A nanobody against ribosome silencing factor

A glutamate on one strand of ribosome silencing factor, from an Acholeplasmataceae bacterium, marked the site where the starting nanobody's CDR2 and CDR3 loops met. The structures and binding changes described here were all predicted by computation, and none was observed experimentally.

Target: MELVKKIYQSIEKVNLKAVKGYDLENQSPFYRYVIFGTGQKRQSDALIGYLKEELKGAYQIRGIEGKSSNWLLIDCGDVIVHVFNSEEREFYQFDERFLGVKEIKL

Starting nanobody: QVQLQESGGGLVQAGGSLRLSCAASGRSFSSYSMGWFRQAPGKEREFVAAISGSGRLRYDADSVKGRFAISRDNAKNTVYLQMNSLKPEDTAVYYCAATVLRVFWDDEETYHYWGQGTQVTVSS

Here is the predicted structure of the unmutated complex.
Amino acid sequence: MELVKKIYQSIEKVNLKAVKGYDLENQSPFYRYVIFGTGQKRQSDALIGYLKEELKGAYQIRGIEGKSSNWLLIDCGDVIVHVFNSEEREFYQFDERFLGVKEIKL
Amino acid sequence: QVQLQESGGGLVQAGGSLRLSCAASGRSFSSYSMGWFRQAPGKEREFVAAISGSGRLRYDADSVKGRFAISRDNAKNTVYLQMNSLKPEDTAVYYCAATVLRVFWDDEETYHYWGQGTQVTVSS
């Protein structure tokens, strides 16, 4: 929960749209929460910087895939963050993959 | 489209090591996330390990954590599974798989392309 709140604070700073969060509970052995939103490449790159500062000293970013692309993934340990443009989000039916998963109130 | 071919399986004594290879053909190998799955006789196919397109993210099943290591060489269009400290319970057909998705890498339904499998047999 503290990690989710810190990540959401950084997401607010870059003004992503249609932000959603999900609690996977026991559906993944690798992380518990997924937070994602729609944004442009510049917002995605800025988010990396805000997350590095916000999580410094308390949490570790395990890795980043798709920097400066239309689909960014940031592994923050217990929380995975995705940022993509609306076209990619729709094409891969990303929202639909969470049907039946508990949504987090952000 | 990508075609996948596993190699490197065989018979090994418990405690031994093997390295599996999966050669990919087709374009844009670095765009694919890659996974290894295995299926023992009479059991469901299970996730073993996954690696992102760049190789920067890796995930391992608890049953193999610390013993197996997934890696990739994008210049050679190949993904590897280094298997150490092998146990009889690791006996299975091992499958290489590929997807363009960046979520749910431990779910076999995430993967679009599959190899034919390579047999690994660990004797006690």

Numbering runs sequentially along each chain, with no antibody scheme. That glutamate was target Glu65, and the site also took in the target's Trp71 and Asp75 on strands, Phe30 and Tyr31 in a loop, and the helical residues Tyr92, Phe94, Arg97 and Phe98. Every substitution was made in the binder, on the parent sequence, meaning the best design up to that point.

The first step combined S52R and D106Y. In CDR2, Ser52 had hydrogen-bonded to target Glu65, and in CDR3, Asp106 had rested against target Phe30. Predicted binding after these substitutions was far weaker. The variant had no reliable pose, so contacts could not explain the loss.

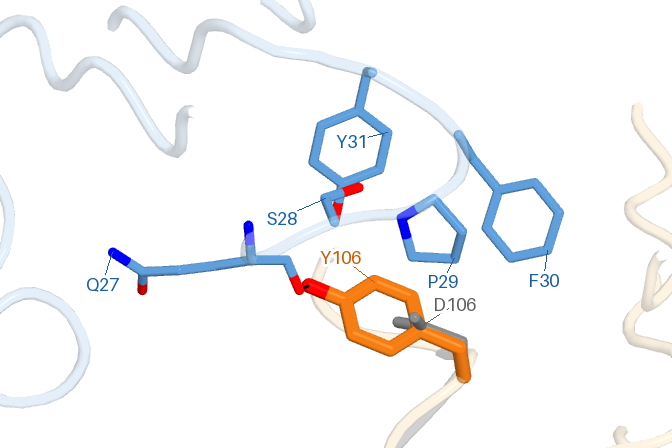
Binder D106Y beside target Gln27 through Tyr31, with the old side chain gray, the new one orange and the target residues blue. Dashes in these pictures mark polar contacts in a single prediction; a bond that most other predictions lack is treated as absent in the text.

Next came L101D, at a CDR3 leucine that had lain against target Tyr92 and Arg97. Set against the parent sequence, the variant was modelled as a roughly equivalent binder, and it was not kept. The aspartate formed a salt bridge with target Arg97, which may have just repaid the lost packing.

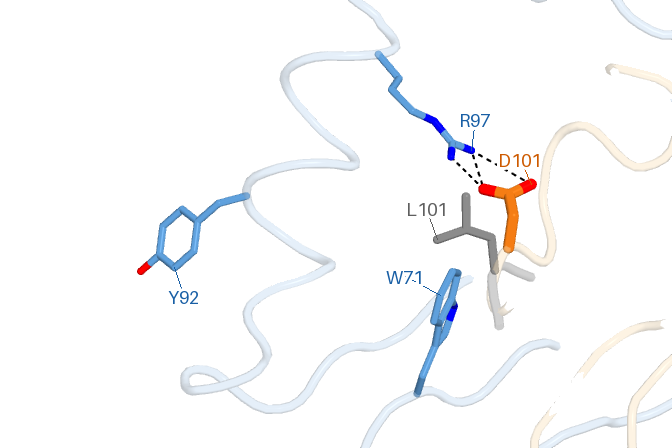
Binder L101D with target Trp71, Tyr92 and Arg97.

L57W was paired with R102G. Leu57 in CDR2 had touched target Gly63, Leu73 and Asp75, while Arg102 in CDR3 had lain along target Glu65 and Trp71, hydrogen-bonding to the latter's backbone. If tested, the pair would be expected to come out far behind the parent sequence. No dependable pose emerged, leaving crowding by tryptophan and loss of the arginine's contacts as guesses.

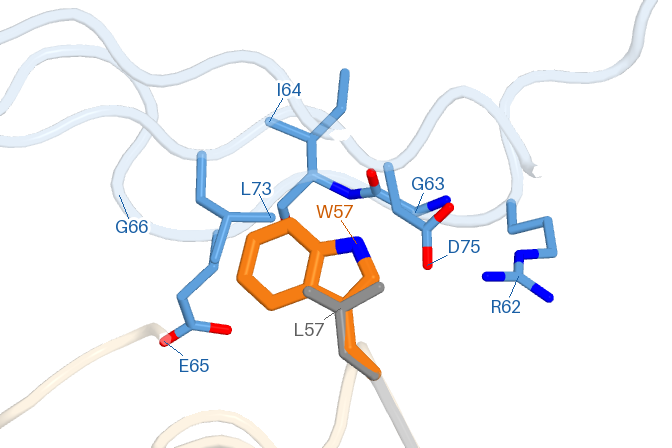
Binder L57W, laid onto the earlier design's pose, with target Arg62 through Gly66, Leu73 and Asp75.

S54G and R102M replaced that same arginine along with CDR2 Ser54, whose side chain and backbone had hydrogen-bonded to target Glu65. On the prediction, I'd call this pair a heavy loser for binding. The complex could not be placed with confidence. Both substitutions removed hydrogen-bonding groups, but their effects could not be separated.

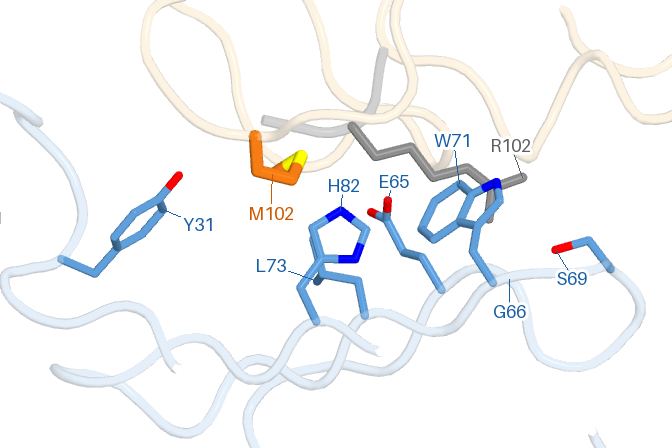
Binder R102M with target residues including Glu65, Trp71 and Leu73.

S52T and R102K changed the binder serine bonded to target Glu65 and the binder arginine bonded to the backbone of target Trp71. It seemed from the model that this variant bound more strongly than the parent sequence, and both substitutions were carried forward. Each new residue kept the old contacts, while the backbones of binder Gly53 and Arg58 gained hydrogen bonds to target Glu65 and Arg62, respectively. CDR2 may have settled better against the strand, though neither substitution could be credited alone.

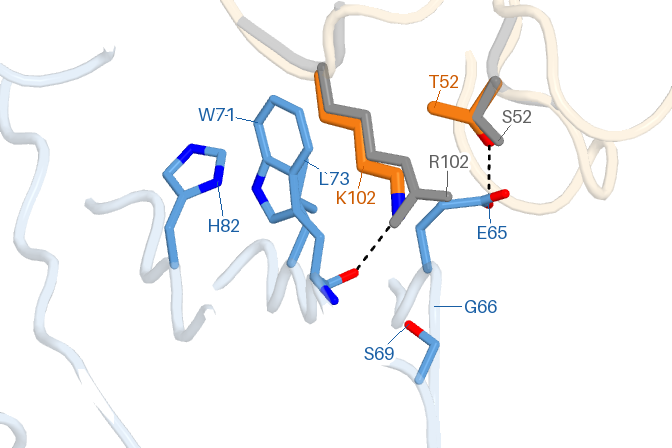
Binder R102K and S52T with target residues including Glu65 and Trp71.

K102P and D106N followed. Binder Lys102 had contacted target Glu65 and Trp71, and binder Asp106 had by now touched target Pro29 as well as Phe30. Benchmarked against the parent sequence, the variant ranked far lower for predicted binding. Proline met target Leu73 and His82 instead, giving up the bond to the Trp71 backbone, and asparagine retained only target Pro29. The proline may also have distorted CDR3.

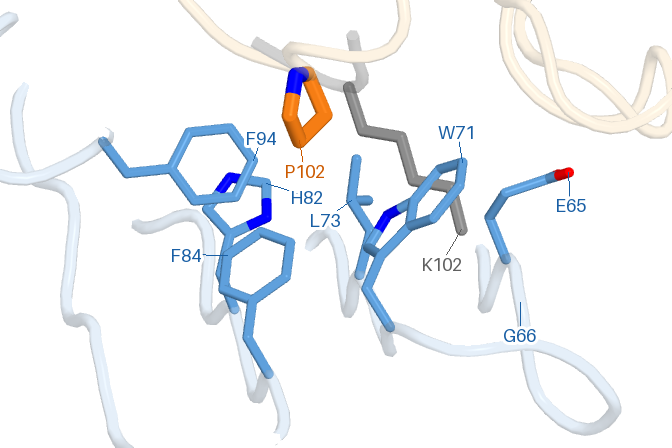
Binder K102P with target residues including Trp71, Leu73 and His82.

Y59W altered a CDR2 tyrosine that had leaned on target Phe30 and hydrogen-bonded to target Asp75. Computed binding after Y59W was much weaker. Tryptophan still reached Phe30 but made no bond to Asp75, suggesting that a larger ring could not stand in for a well-placed hydroxyl.

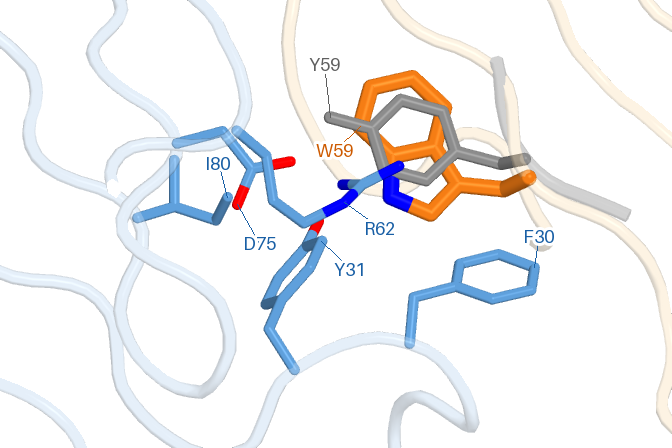
Binder Y59W with target residues including Phe30, Tyr31 and Asp75.

D106W replaced the binder aspartate lying against target Pro29 and Phe30. Set against the parent sequence, this variant was a stronger predicted binder, and it became the new parent. The tryptophan spread across target Ser28, Pro29, Phe30 and Tyr31 and hydrogen-bonded to the backbone of target Gln27. A broad ring with its own hydrogen-bond donor probably suited this partly aromatic loop better than a small acid did.

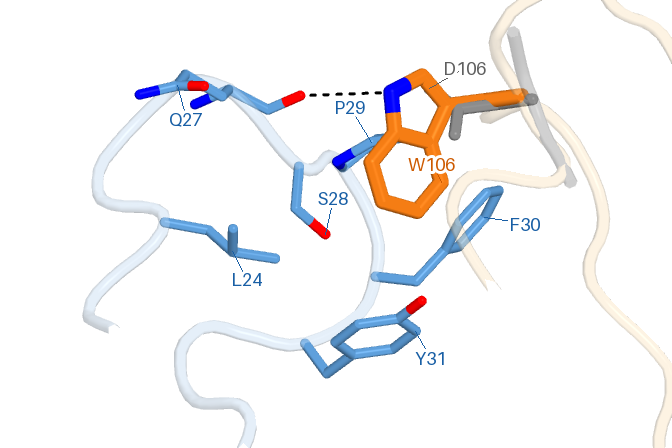
Binder D106W with target Leu24 and Gln27 through Tyr31.

L57R came with F104G. Binder Leu57 had covered target Arg62, Gly63 and Asp75, and Phe104 in CDR3 had nestled against target Leu24, Arg97 and Phe98. In a test, the pair would be expected to fall far behind the parent sequence. The arginine made a salt bridge with target Asp75 but sat near the like charge of Arg62, while the glycine only grazed target Tyr31. Repulsion, lost aromatic packing and the loss of CDR2 backbone bonds could all have contributed.

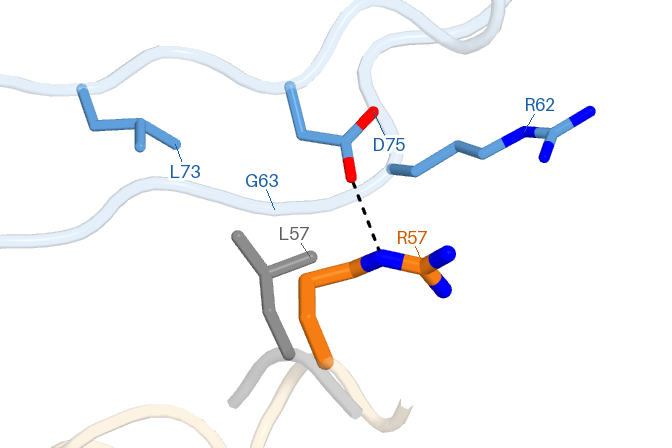
Binder L57R with target Arg62, Gly63, Leu73 and Asp75.

V103D and F104W changed that same phenylalanine and its CDR3 neighbour Val103, which had touched target Phe94. I'd call this pair a predicted winner for binding, and both substitutions entered the parent sequence. The aspartate hydrogen-bonded to target Tyr31 and His82 while staying against Phe94. The tryptophan kept the phenylalanine's contacts and reached target Val101. New polar bonds, fuller packing or both could account for the gain.

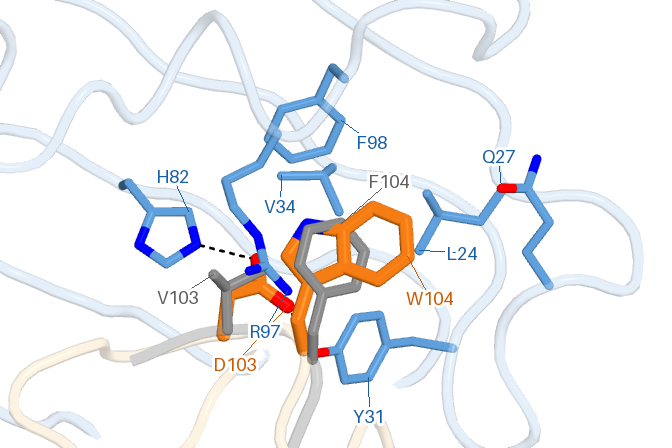
Binder F104W and V103D with target residues including Leu24, Tyr31, His82 and Phe98.

L57R was then combined with L101P. The first of these binder leucines had sat on target Arg62, Gly63 and Asp75, the second on target Trp71 and Tyr92. The modelled variant seemed to bind far less strongly than the parent sequence. It yielded no trustworthy pose from which to read a cause.

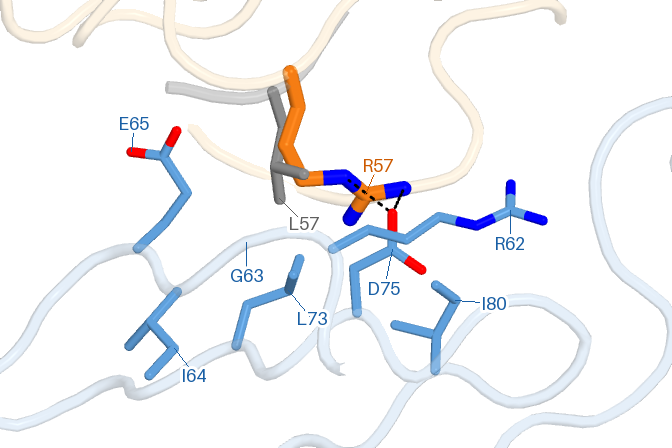
Binder L57R with target residues including Arg62, Glu65 and Asp75.

T52S and W106D restored starting residues where binder Thr52 had bonded to target Glu65 and binder Trp106 had covered target Leu24 and Gln27 through Tyr31. Compared with the parent sequence, the variant ranked much lower for computed binding. Serine preserved the threonine's contacts, whereas aspartate touched only target Phe30. Given the earlier result for D106W alone, losing the tryptophan was probably the larger cost.

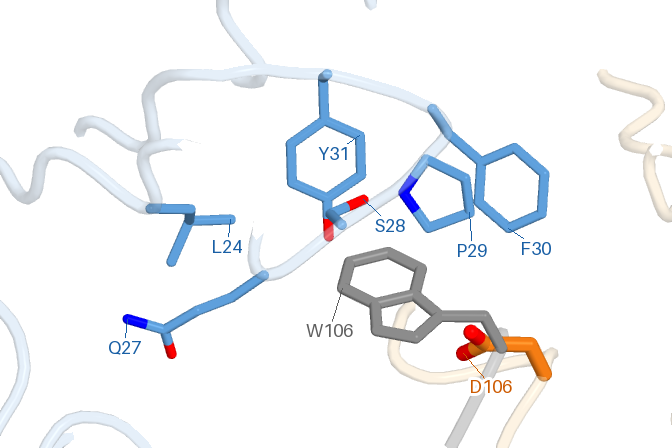
Binder W106D with target Leu24 and Gln27 through Tyr31.

K102R and D107P both lay in CDR3, where Lys102 had contacted target Glu65 and Trp71 and Asp107 had formed a salt bridge with target Arg97. Binding after this step was predicted to be far weaker. Arginine kept the lysine's contacts and added a hydrogen bond to target Ser69, but proline made no lasting contact, and binder Asp103 traded target Tyr31 for Arg97. I suspect the lost Asp107 bridge or a reshaped loop, although the arginine could not be cleared.

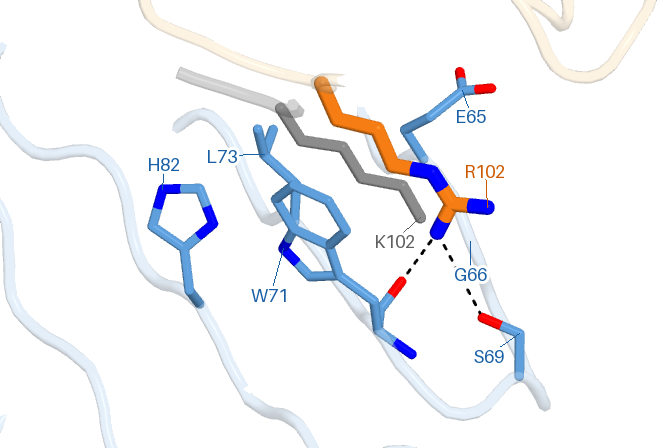
Binder K102R with target residues including Glu65, Ser69 and Trp71.

K102Y and D107Q replaced the same binder lysine and salt-bridging aspartate. Set beside the parent sequence, the variant was a much weaker binder in the model. Tyrosine lay against target Glu65, Trp71 and Leu73 without the backbone hydrogen bond, and glutamine found no stable partner. Either missing polar interaction might have mattered.

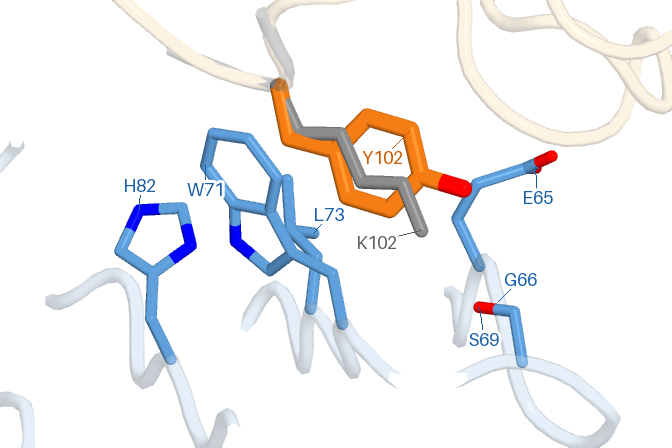
Binder K102Y with target residues including Glu65, Trp71 and Leu73.

W104E exchanged the binder tryptophan that had rested among target Leu24, Arg97, Phe98 and Val101. If tested, it should by this prediction come out behind the parent sequence. The glutamate merely brushed target Tyr31 and formed no salt bridge with Arg97, so this largely nonpolar patch apparently preferred a ring to a charge.

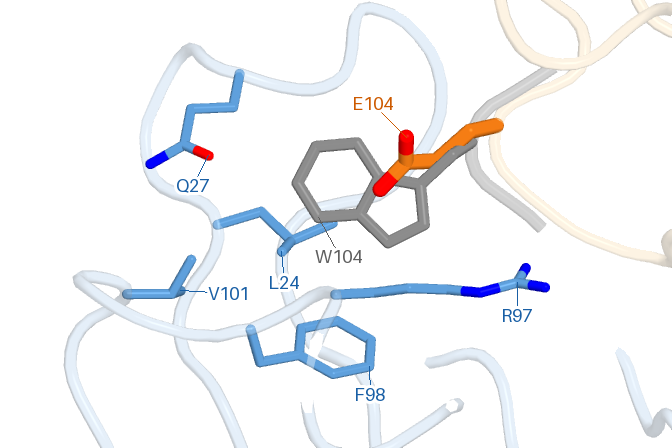
Binder W104E with target Leu24, Gln27, Arg97, Phe98 and Val101.

Y59F was paired with T110R. Binder Tyr59 had touched target Phe30 and Tyr31 and bonded to Asp75, while Thr110 in CDR3 had hydrogen-bonded to target Arg97. I'd call the pair a loser for predicted binding, by a wide margin. Phenylalanine kept the aromatic contacts but lost the hydrogen bond, echoing Y59W, and the arginine brought positive charge close to target Arg97. Both were plausible costs.

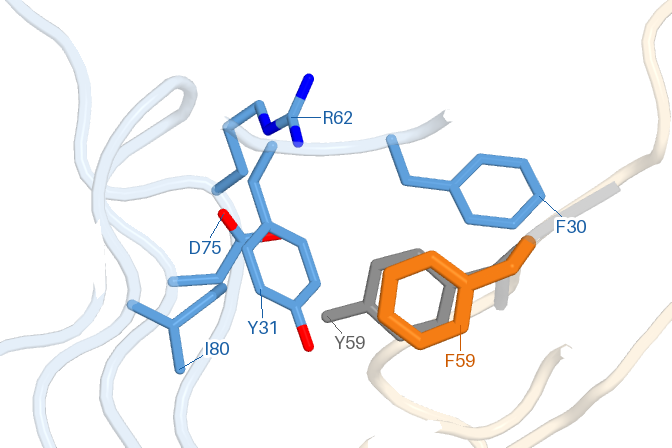
Binder Y59F with target residues including Phe30, Tyr31 and Asp75.

L57E changed the binder leucine lying over target Arg62, Gly63 and Asp75. The calculation suggested that this variant bound much less strongly than the parent sequence. The glutamate hydrogen-bonded to the backbone of target Gly63 but came close to Asp75, and repulsion between the acids probably outweighed the new bond.

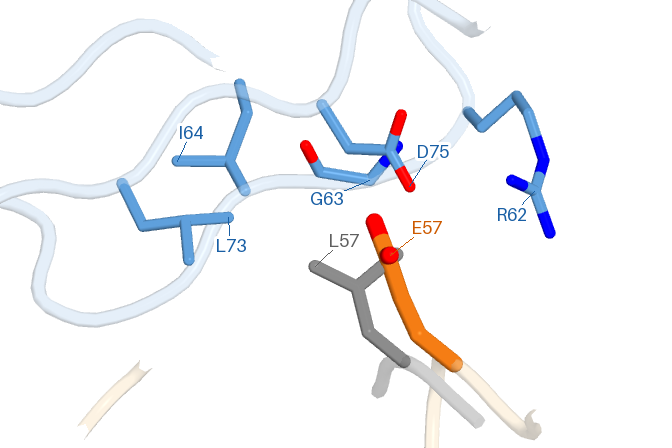
Binder L57E with target residues including Arg62, Gly63 and Asp75.

L57P and L101A replaced that leucine together with binder Leu101, which had touched target Trp71 and Tyr92. Benchmarked against the parent sequence, the variant ranked far lower for modelled binding. Proline held no steady contact, and alanine kept only target Trp71. The pose shifted, with binder Arg56 engaging target Glu65 and binder Tyr59 leaving target Phe30 and Tyr31. Lost leucine packing or a constrained CDR2 backbone may have let the nanobody slide.

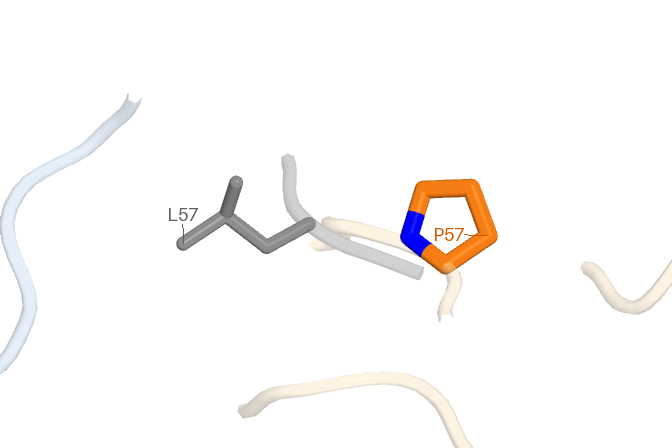
Binder L57P, with the old binder laid onto the new pose.

The best design overall was the one formed at the V103D and F104W step, which also carried S52T, R102K and D106W. Its predicted binding was far better than the starting nanobody's, and its interface was modelled with confidence.

Final nanobody: QVQLQESGGGLVQAGGSLRLSCAASGRSFSSYSMGWFRQAPGKEREFVAAITGSGRLRYDADSVKGRFAISRDNAKNTVYLQMNSLKPEDTAVYYCAATVLKDWWWDEETYHYWGQGTQVTVSS

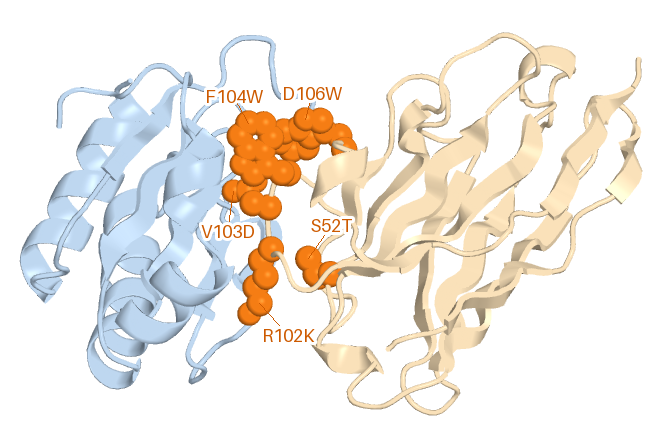
The whole final complex, with the target pale blue, the binder pale orange and the side chains that differ from the start as orange spheres.

In the binder's CDR2, the predictions favored small hydroxyl residues, Thr52 and Ser54, around target Glu65, supported by backbone hydrogen bonds to the strand. They favored an uncharged leucine at binder position 57, beside the opposite charges of target Arg62 and Asp75, and a tyrosine at binder position 59, offering its ring to target Phe30 and its hydroxyl to Asp75.

In CDR3, they favored tryptophan at 106 across the target's Gln27 to Tyr31 loop, the only gain traced to a single substitution, and a large aromatic at 104 against target Leu24 and Phe98. The preferred polar residues, judged only from paired substitutions, were binder Lys102 for the backbone of target Trp71, binder Asp103 for target Tyr31 and His82, and binder Asp107 and Thr110 for target Arg97. Binder position 101 accepted leucine or aspartate in the starting design.

The predictions argued against acids at binder positions 57, 104 and 106, and against giving up the hydroxyl at 59. Less certainly, because these came in pairs, they disfavored arginine at 52, 57 or 110, and proline or glycine in place of side chains that touched the target.